Fitting a minibinder to a CheX-like domain

How does a small protein cover a surface that is part oily helix and part sheet edge? On this target, a chemotaxis phosphatase CheX-like domain-containing protein from Opitutae, the nonpolar side chains call for close packing, while the exposed backbone calls for hydrogen bonds.

Target sequence: MDNADNPDSGLFAASVGFAGELNGVCYLFISDQFAYYISNRIIDTPIDKPDIDSVRDVCGELANMFAGTFKNALADMGLPSTLTIPTVIQGKRMAISTASTSLQTRYAFEVDSHSIYADLLLAEN

Starting binder, 63 residues: MIKLSIEYEVSPEAVKIARRILKKVYGNTDGFTDEEMVEEVAYLFAEYGLGEFLYEVFIKNNQ

Predicted complex (target, then binder):
Amino acid sequence: MDNADNPDSGLFAASVGFAGELNGVCYLFISDQFAYYISNRIIDTPIDKPDIDSVRDVCGELANMFAGTFKNALADMGLPSTLTIPTVIQGKRMAISTASTSLQTRYAFEVDSHSIYADLLLAEN
Amino acid sequence: MIKLSIEYEVSPEAVKIARRILKKVYGNTDGFTDEEMVEEVAYLFAEYGLGEFLYEVFIKNNQ
């Protein structure tokens, strides 16, 4: 799957794993530009440019929220799970390889001309 | 403005997992093709969880 809108731009990849009756991982892929944009909208005391540690923390919290809503949906379907803490990686031209042994769904959002990819990968225990 | 698209791949492994989920939700998978099982699971997750995520992140804080 393509992990960036522009292959020459940087991006944040945030992931949260879950384990239960099904195992899995949720990924969020957010361009650097959009990650800073979102961080500015969320921070109570806006600044011209949030530092990178703050942006990384926001990306982790977003991944945690996405995974949490997914976890709650699974629990409502009778498939409870527990979440790991988020892992956030920042880089350029990142690619994540996944095995064909999983259910893979991508939720692609376009917000104000920016794309976010939220990937859900499920596997059997 | 927020636009959403849902992308999924149909494989024997994806179908097996989707069938398991749909059996939990509906009791059986009668009447579903392989692609329909994977698609239905993708839309169920969107219906039950994704809207709340989008609201909390992109809508709630803009009011």

The binder lays a strand along the target's sheet and rests two helices beside it. All structures and outcomes here are predictions from a model, untested by experiment. Every substitution is in the binder, and each trial is compared with the parent sequence, the best design so far.

1. Ser5, on the binder's strand, pairs its backbone with target Ala108, and Glu13, in the first helix, touches target Ser100 and Thr101. Is predicted binding up, down or flat after p.Ser5Tyr + p.Glu13Pro? Flat. Pro13 keeps only Thr101, while the strand pairing survives, probably because it needs no particular side chain.

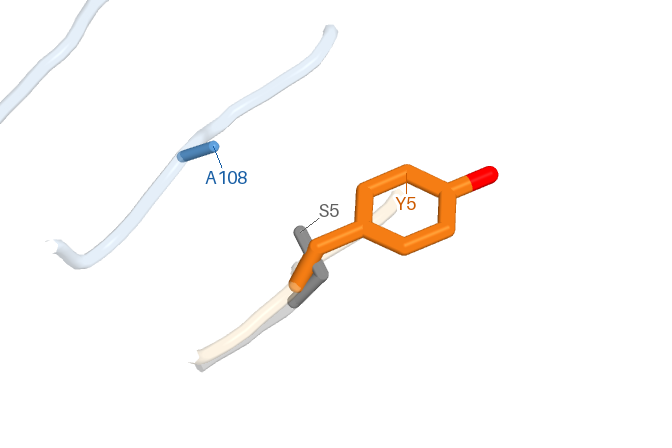
The p.Ser5Tyr substitution beside target Ala108, with the old side chain gray, the new one orange and target residues blue. The close-ups each come from a single predicted structure, whose polar contacts are dashed; the text follows the consensus of the predictions, so the two can differ.

2. Met1, at the binder's tip, hydrogen-bonds to target Asp112. First-helix Arg20 forms a salt bridge and hydrogen bond with target Glu21 and touches Leu22. Would p.Met1Leu + p.Arg20Phe disrupt binding? No, predicted binding looks undisturbed. Those polar bonds disappear, but Phe20 lies against target Glu21, Leu22 and Leu79, which may compensate.

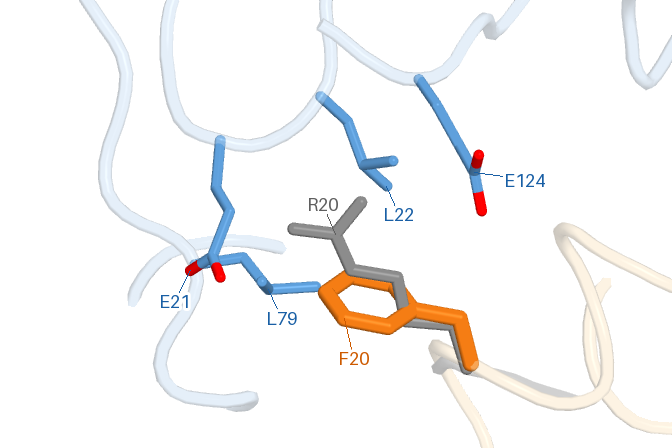
The p.Arg20Phe substitution with target Glu21, Leu22 and Leu79.

3. Strand residue Leu4 rests on target Tyr107 and Phe109, and first-helix Ile17 sits among target Leu22, Ser102, Leu103 and residues 122 to 124. Does p.Leu4Ile + p.Ile17Val improve binding? No, the prediction is roughly neutral. Ile4 retains Phe109, and Val17 retains Leu22, Leu103 and Ala123, apparently enough nonpolar contact.

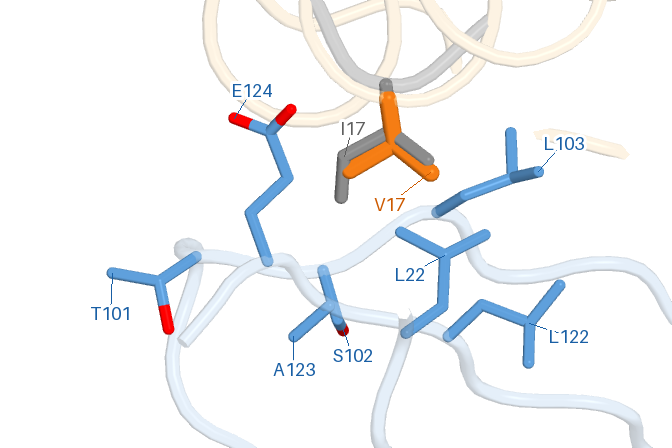
The p.Ile17Val substitution among target Leu22, Leu103 and Ala123.

4. Ile6, on the strand, meets target Tyr107, and Glu13 meets target Ser100 and Thr101. Where does p.Ile6Met + p.Glu13Pro take predicted binding: up, down or flat? Flat. Met6 still reaches Tyr107 and Pro13 again touches Thr101, suggesting some latitude at both positions.

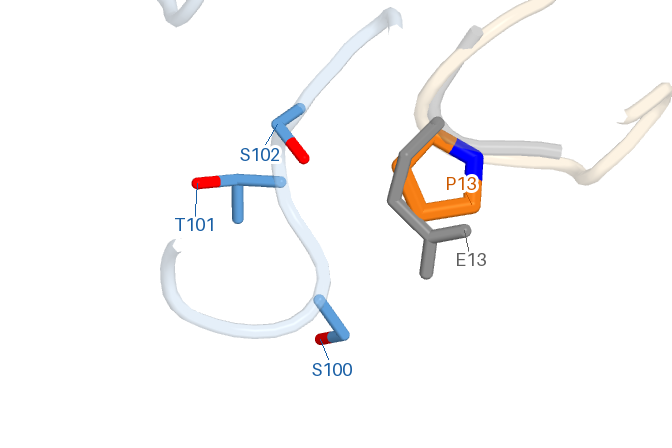
The p.Glu13Pro substitution near target Ser100, Thr101 and Ser102.

5. In the second helix, the backbones of Ala42 and Gly49 hydrogen-bond to target Tyr107 and Thr69, respectively. Would p.Ala42Leu + p.Gly49Leu disrupt binding? No, the model shows little change. Leu42 adds target Thr105, and Leu49 contacts Phe66, Thr69 and Tyr107. However, the Thr69 hydrogen bond goes and binder Leu50 loses Phe66, so gains and losses may cancel.

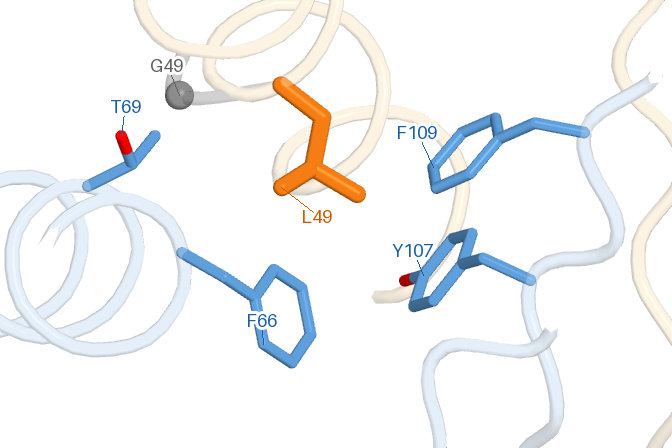
The p.Gly49Leu substitution with target Phe66, Thr69 and Tyr107.

6. Ala42 has its backbone bond to target Tyr107, and Glu56, farther along that helix, leans on target Met65. Does p.Ala42Gly + p.Glu56Phe improve binding? No, it is computed to be about neutral. Phe56 spreads over target Ile42, Leu62 and Met65, a gain perhaps offset as Gly42 loses the Tyr107 bond.

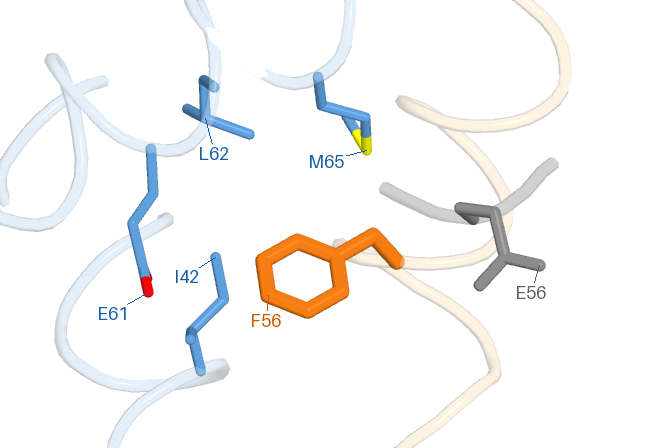
The p.Glu56Phe substitution beside target Ile42, Leu62 and Met65.

7. First-helix Ala18 only grazes target Leu103, while second-helix Ala46 sits against target Tyr107. Up, down or flat after p.Ala18Leu + p.Ala46Phe? Predicted binding is down, and the parent sequence stays. Leu18 reaches Leu103, but Phe46 finds no stable target contact, and binder Lys16 loses its salt bridge to target Glu124. One or both replacements may be too bulky.

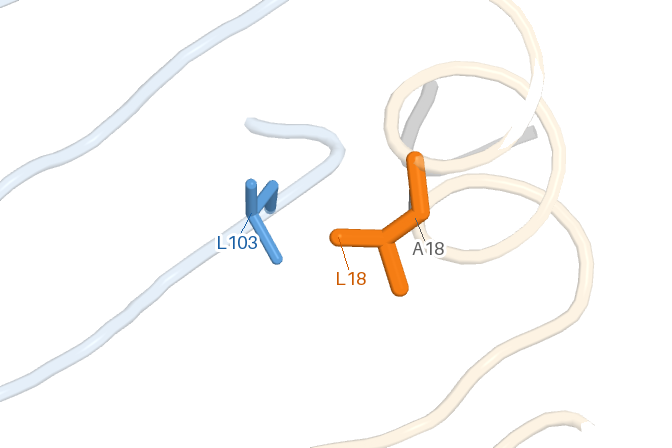
The p.Ala18Leu substitution next to target Leu103.

8. Ser5 and Gly49 both act through their backbones, bonding to target Ala108 and Thr69. Would p.Ser5Thr + p.Gly49Ala disrupt binding? No, it enhances predicted binding, and the pair enters the parent sequence. Both bonds persist, and the methyl group of Ala49 settles against target Thr69 and Phe70. Alanine generally suits helices and threonine strands, so either could contribute.

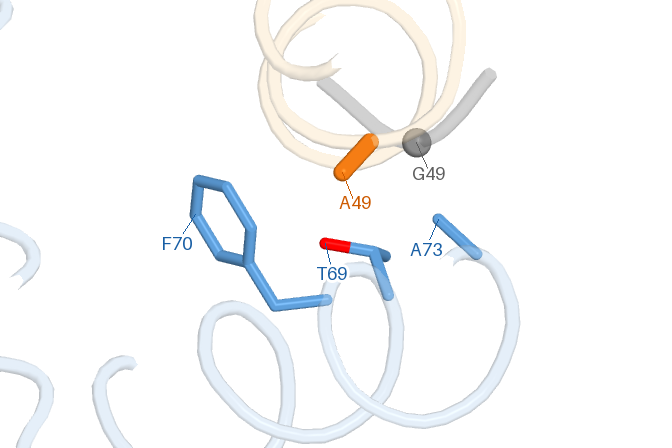
The p.Gly49Ala substitution with target Thr69, Phe70 and Ala73.

9. On the second helix, Phe53 now covers target Leu62, Met65 and Phe66, and Val57 touches Leu62 and Met65. Does p.Phe53Tyr + p.Val57Tyr improve binding? No, it makes predicted binding worse. Tyr53 keeps only Met65, Tyr57 has no lasting target contact, and binder Ala49 loses Thr69. Larger, hydroxyl-bearing side chains probably fit this oily patch poorly.

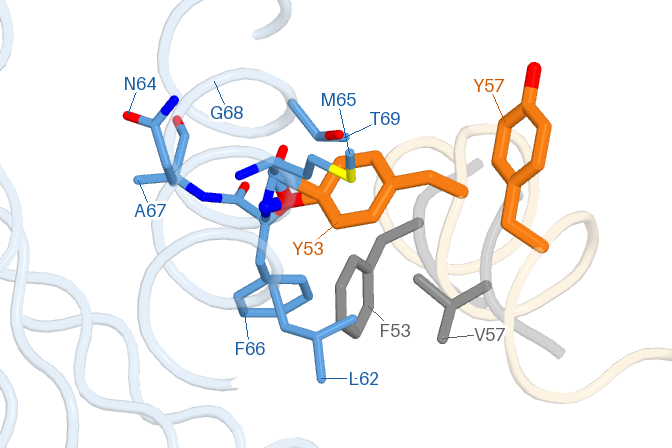
The p.Phe53Tyr + p.Val57Tyr substitutions near target Leu62, Met65 and Phe66.

10. In the same helix, Tyr48 skims target Thr69 and Ala73, and Glu52 touches Thr69. Is modelled binding up, down or flat after p.Tyr48Arg + p.Glu52Lys? Up, and both are carried forward. Arg48 makes only glancing contact, Lys52 keeps Thr69, and binder Lys24 gains a salt bridge to target Glu21. The added positive charge may help, though the local contacts explain little.

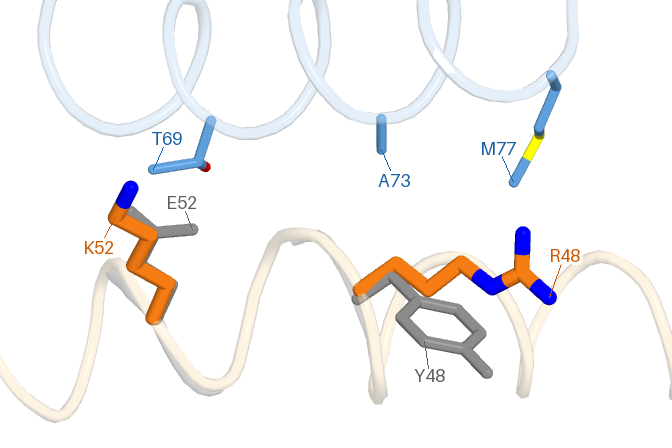
The p.Tyr48Arg + p.Glu52Lys substitutions with target Thr69, Ala73 and Met77.

11. Arg20 still bonds to target Glu21 and touches Leu22, while second-helix Gly51 has no consistent target contact. Would p.Arg20Met + p.Gly51Ser disrupt binding? No, predicted binding improves, and both join the parent sequence. Met20 keeps only Leu22, and Ser51 stays clear of the target. The contacts leave this gain unexplained, although replacing glycine might steady the helix.

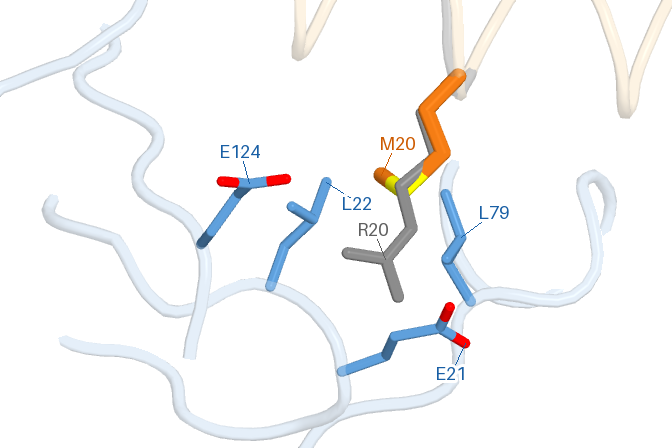
The p.Arg20Met substitution near target Glu21 and Leu22.

12. Arg48 brushes target Thr69, Ala73 and Met77, and Phe53 lies across target Leu62, Met65 and Phe66. Does p.Arg48Ile + p.Phe53Val improve binding? No, the prediction is far worse. Ile48 meets Ala73, but Val53 falls short of Leu62, and binder Lys52 loses Thr69. Valine probably underfills the ring's space, though the lost charge could also matter.

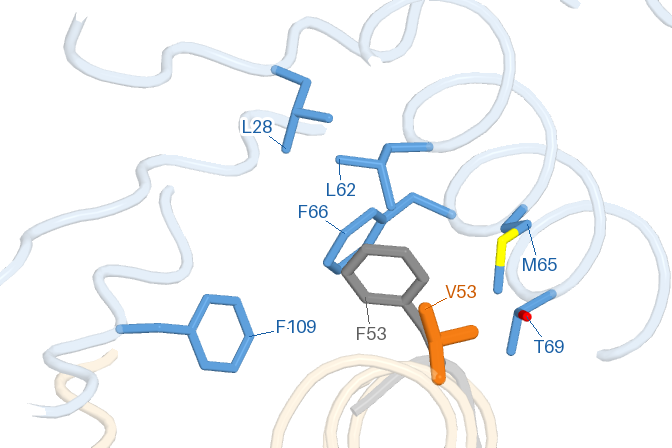
The p.Phe53Val substitution among target Leu62, Met65 and Phe66.

13. Ala46 touches target Tyr107, and Leu50, a helical turn away, spans target Phe66 and Tyr107. Up, down or flat after p.Ala46Arg + p.Leu50Ala? Down, in the model. Both new residues contact Tyr107, but Ala50 cannot reach Phe66. A gap there, or a long charged side chain crowding position 46, could be responsible.

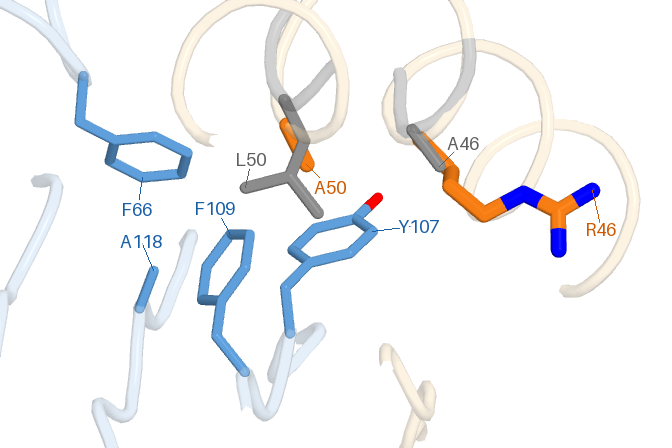
The p.Ala46Arg + p.Leu50Ala substitutions with target Phe66 and Tyr107.

14. Ala49 nestles against target Thr69 and Phe70, next to Leu50 on target Phe66 and Tyr107. Would p.Ala49Gly + p.Leu50Val disrupt binding? Yes, predicted binding weakens. Gly49 keeps the backbone bond but gives up its packing, while Val50 touches Phe66, Phe70 and Tyr107. The result fits a useful methyl at 49, although both replacements also tend to destabilize helices.

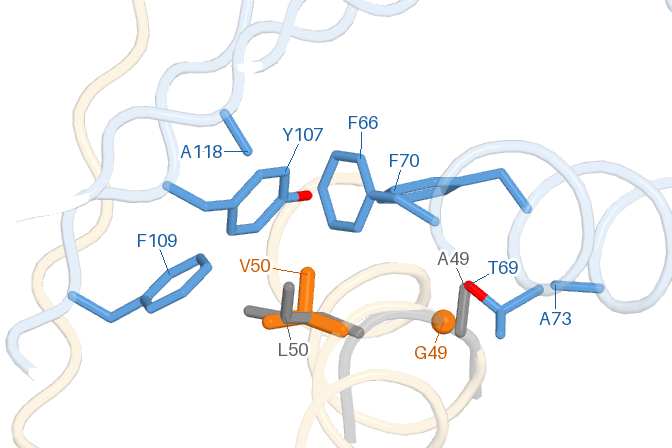
The p.Ala49Gly + p.Leu50Val substitutions near target Phe66, Thr69, Phe70 and Tyr107.

15. Strand residue Glu7 pairs with and leans on target Arg106, and Met20 touches target Leu22. Does p.Glu7Lys + p.Met20Phe improve binding? No, it is predicted to be roughly neutral. Lys7 keeps just the backbone pairing, and Phe20 adds target Glu21 and Leu79. As in trial 2, a ring seems tolerated here without clear benefit.

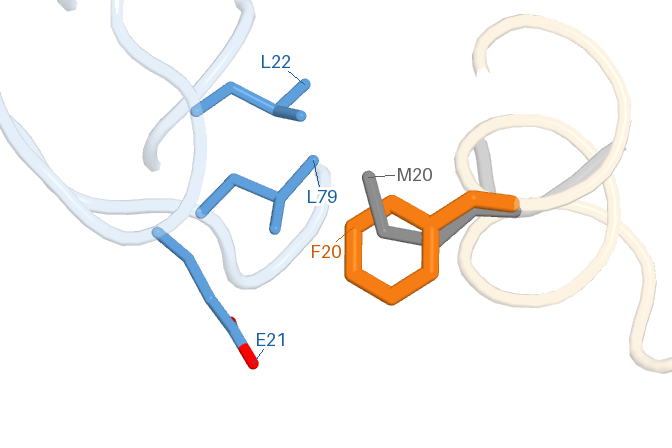
The p.Met20Phe substitution beside target Glu21, Leu22 and Leu79.

16. Leu4 rests on target Tyr107 and Phe109, and Ile17 on target Leu22, Ser102, Leu103, Leu122 and Ala123. Is predicted binding up, down or flat after p.Leu4Met + p.Ile17Met? Down. Met4 keeps both aromatic partners, while Met17 trades Leu103 for Glu124. Since the branched replacements in trial 3 were tolerated, flexible methionine may fit one or both sites less snugly.

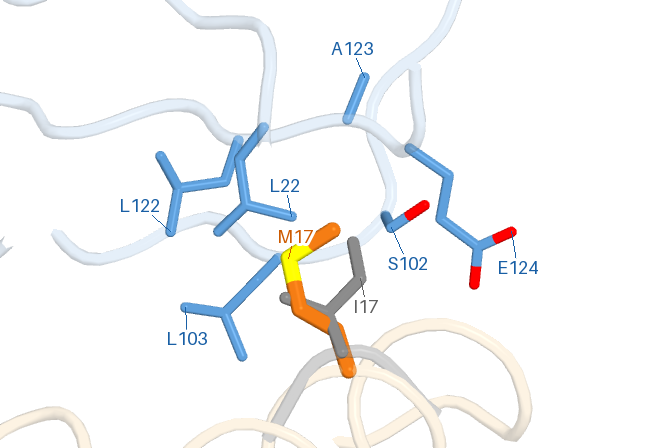
The p.Ile17Met substitution among target Leu22, Leu103, Leu122 and Glu124.

17. Tyr8, on the strand, lightly touches target Gln104 and Thr105, as second-helix Leu44 does target Met77. Would p.Tyr8Phe + p.Leu44Ile disrupt binding? No, computed binding looks undisturbed. The contacts remain just as faint, as might be expected of conservative substitutions at the margin.

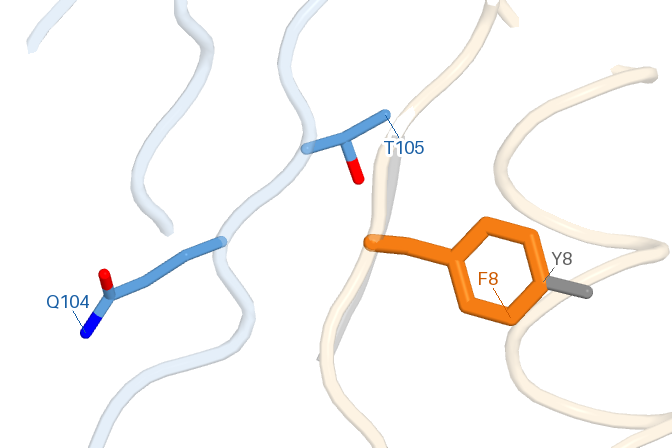
The p.Tyr8Phe substitution near target Gln104 and Thr105.

The best design overall comes from trial 11 and carries p.Ser5Thr + p.Arg20Met + p.Tyr48Arg + p.Gly49Ala + p.Gly51Ser + p.Glu52Lys. It is predicted to bind far better than the starting binder, with a confidently modelled interface.

Final binder: MIKLTIEYEVSPEAVKIARMILKKVYGNTDGFTDEEMVEEVAYLFAERALSKFLYEVFIKNNQ

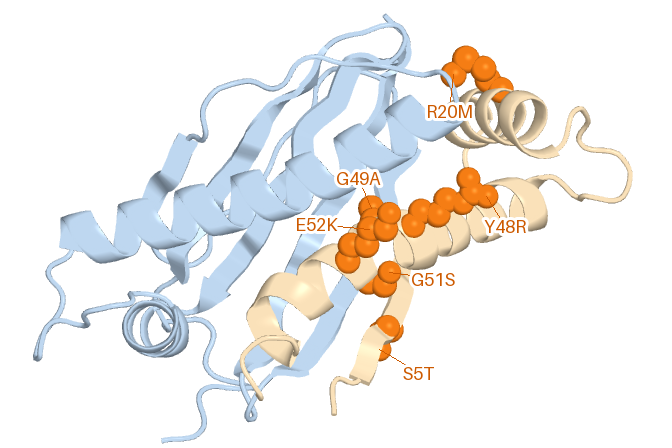
The final complex, with the target pale blue, the binder pale orange and the side chains that differ from the start as orange spheres.

What, then, does this target want? Because substitutions came in pairs, preferences at single positions remain inferences. The predictions favor a strand whose backbone at 3, 5 and 7 pairs with target Glu110, Ala108 and Arg106, with nonpolar residues at 4 and 6 facing target Tyr107 and Phe109. In the first helix, they favor a branched nonpolar residue at 17, against target Leu22 and Leu103, and accept methionine or phenylalanine at 20.

The second helix carries the broad oily contact. Binder Phe45, never varied, meets target Phe70, Leu74, Met77, Leu120 and Leu122. Around it, the predictions favor alanine at 46 and 49, leucine at 50, phenylalanine at 53 and valine at 57, with positive charges at 48 and 52 and serine at 51. They argue against enlarging 18 and 46 together, shrinking 50 or 53, placing tyrosines at 53 and 57, or placing methionines at 4 and 17.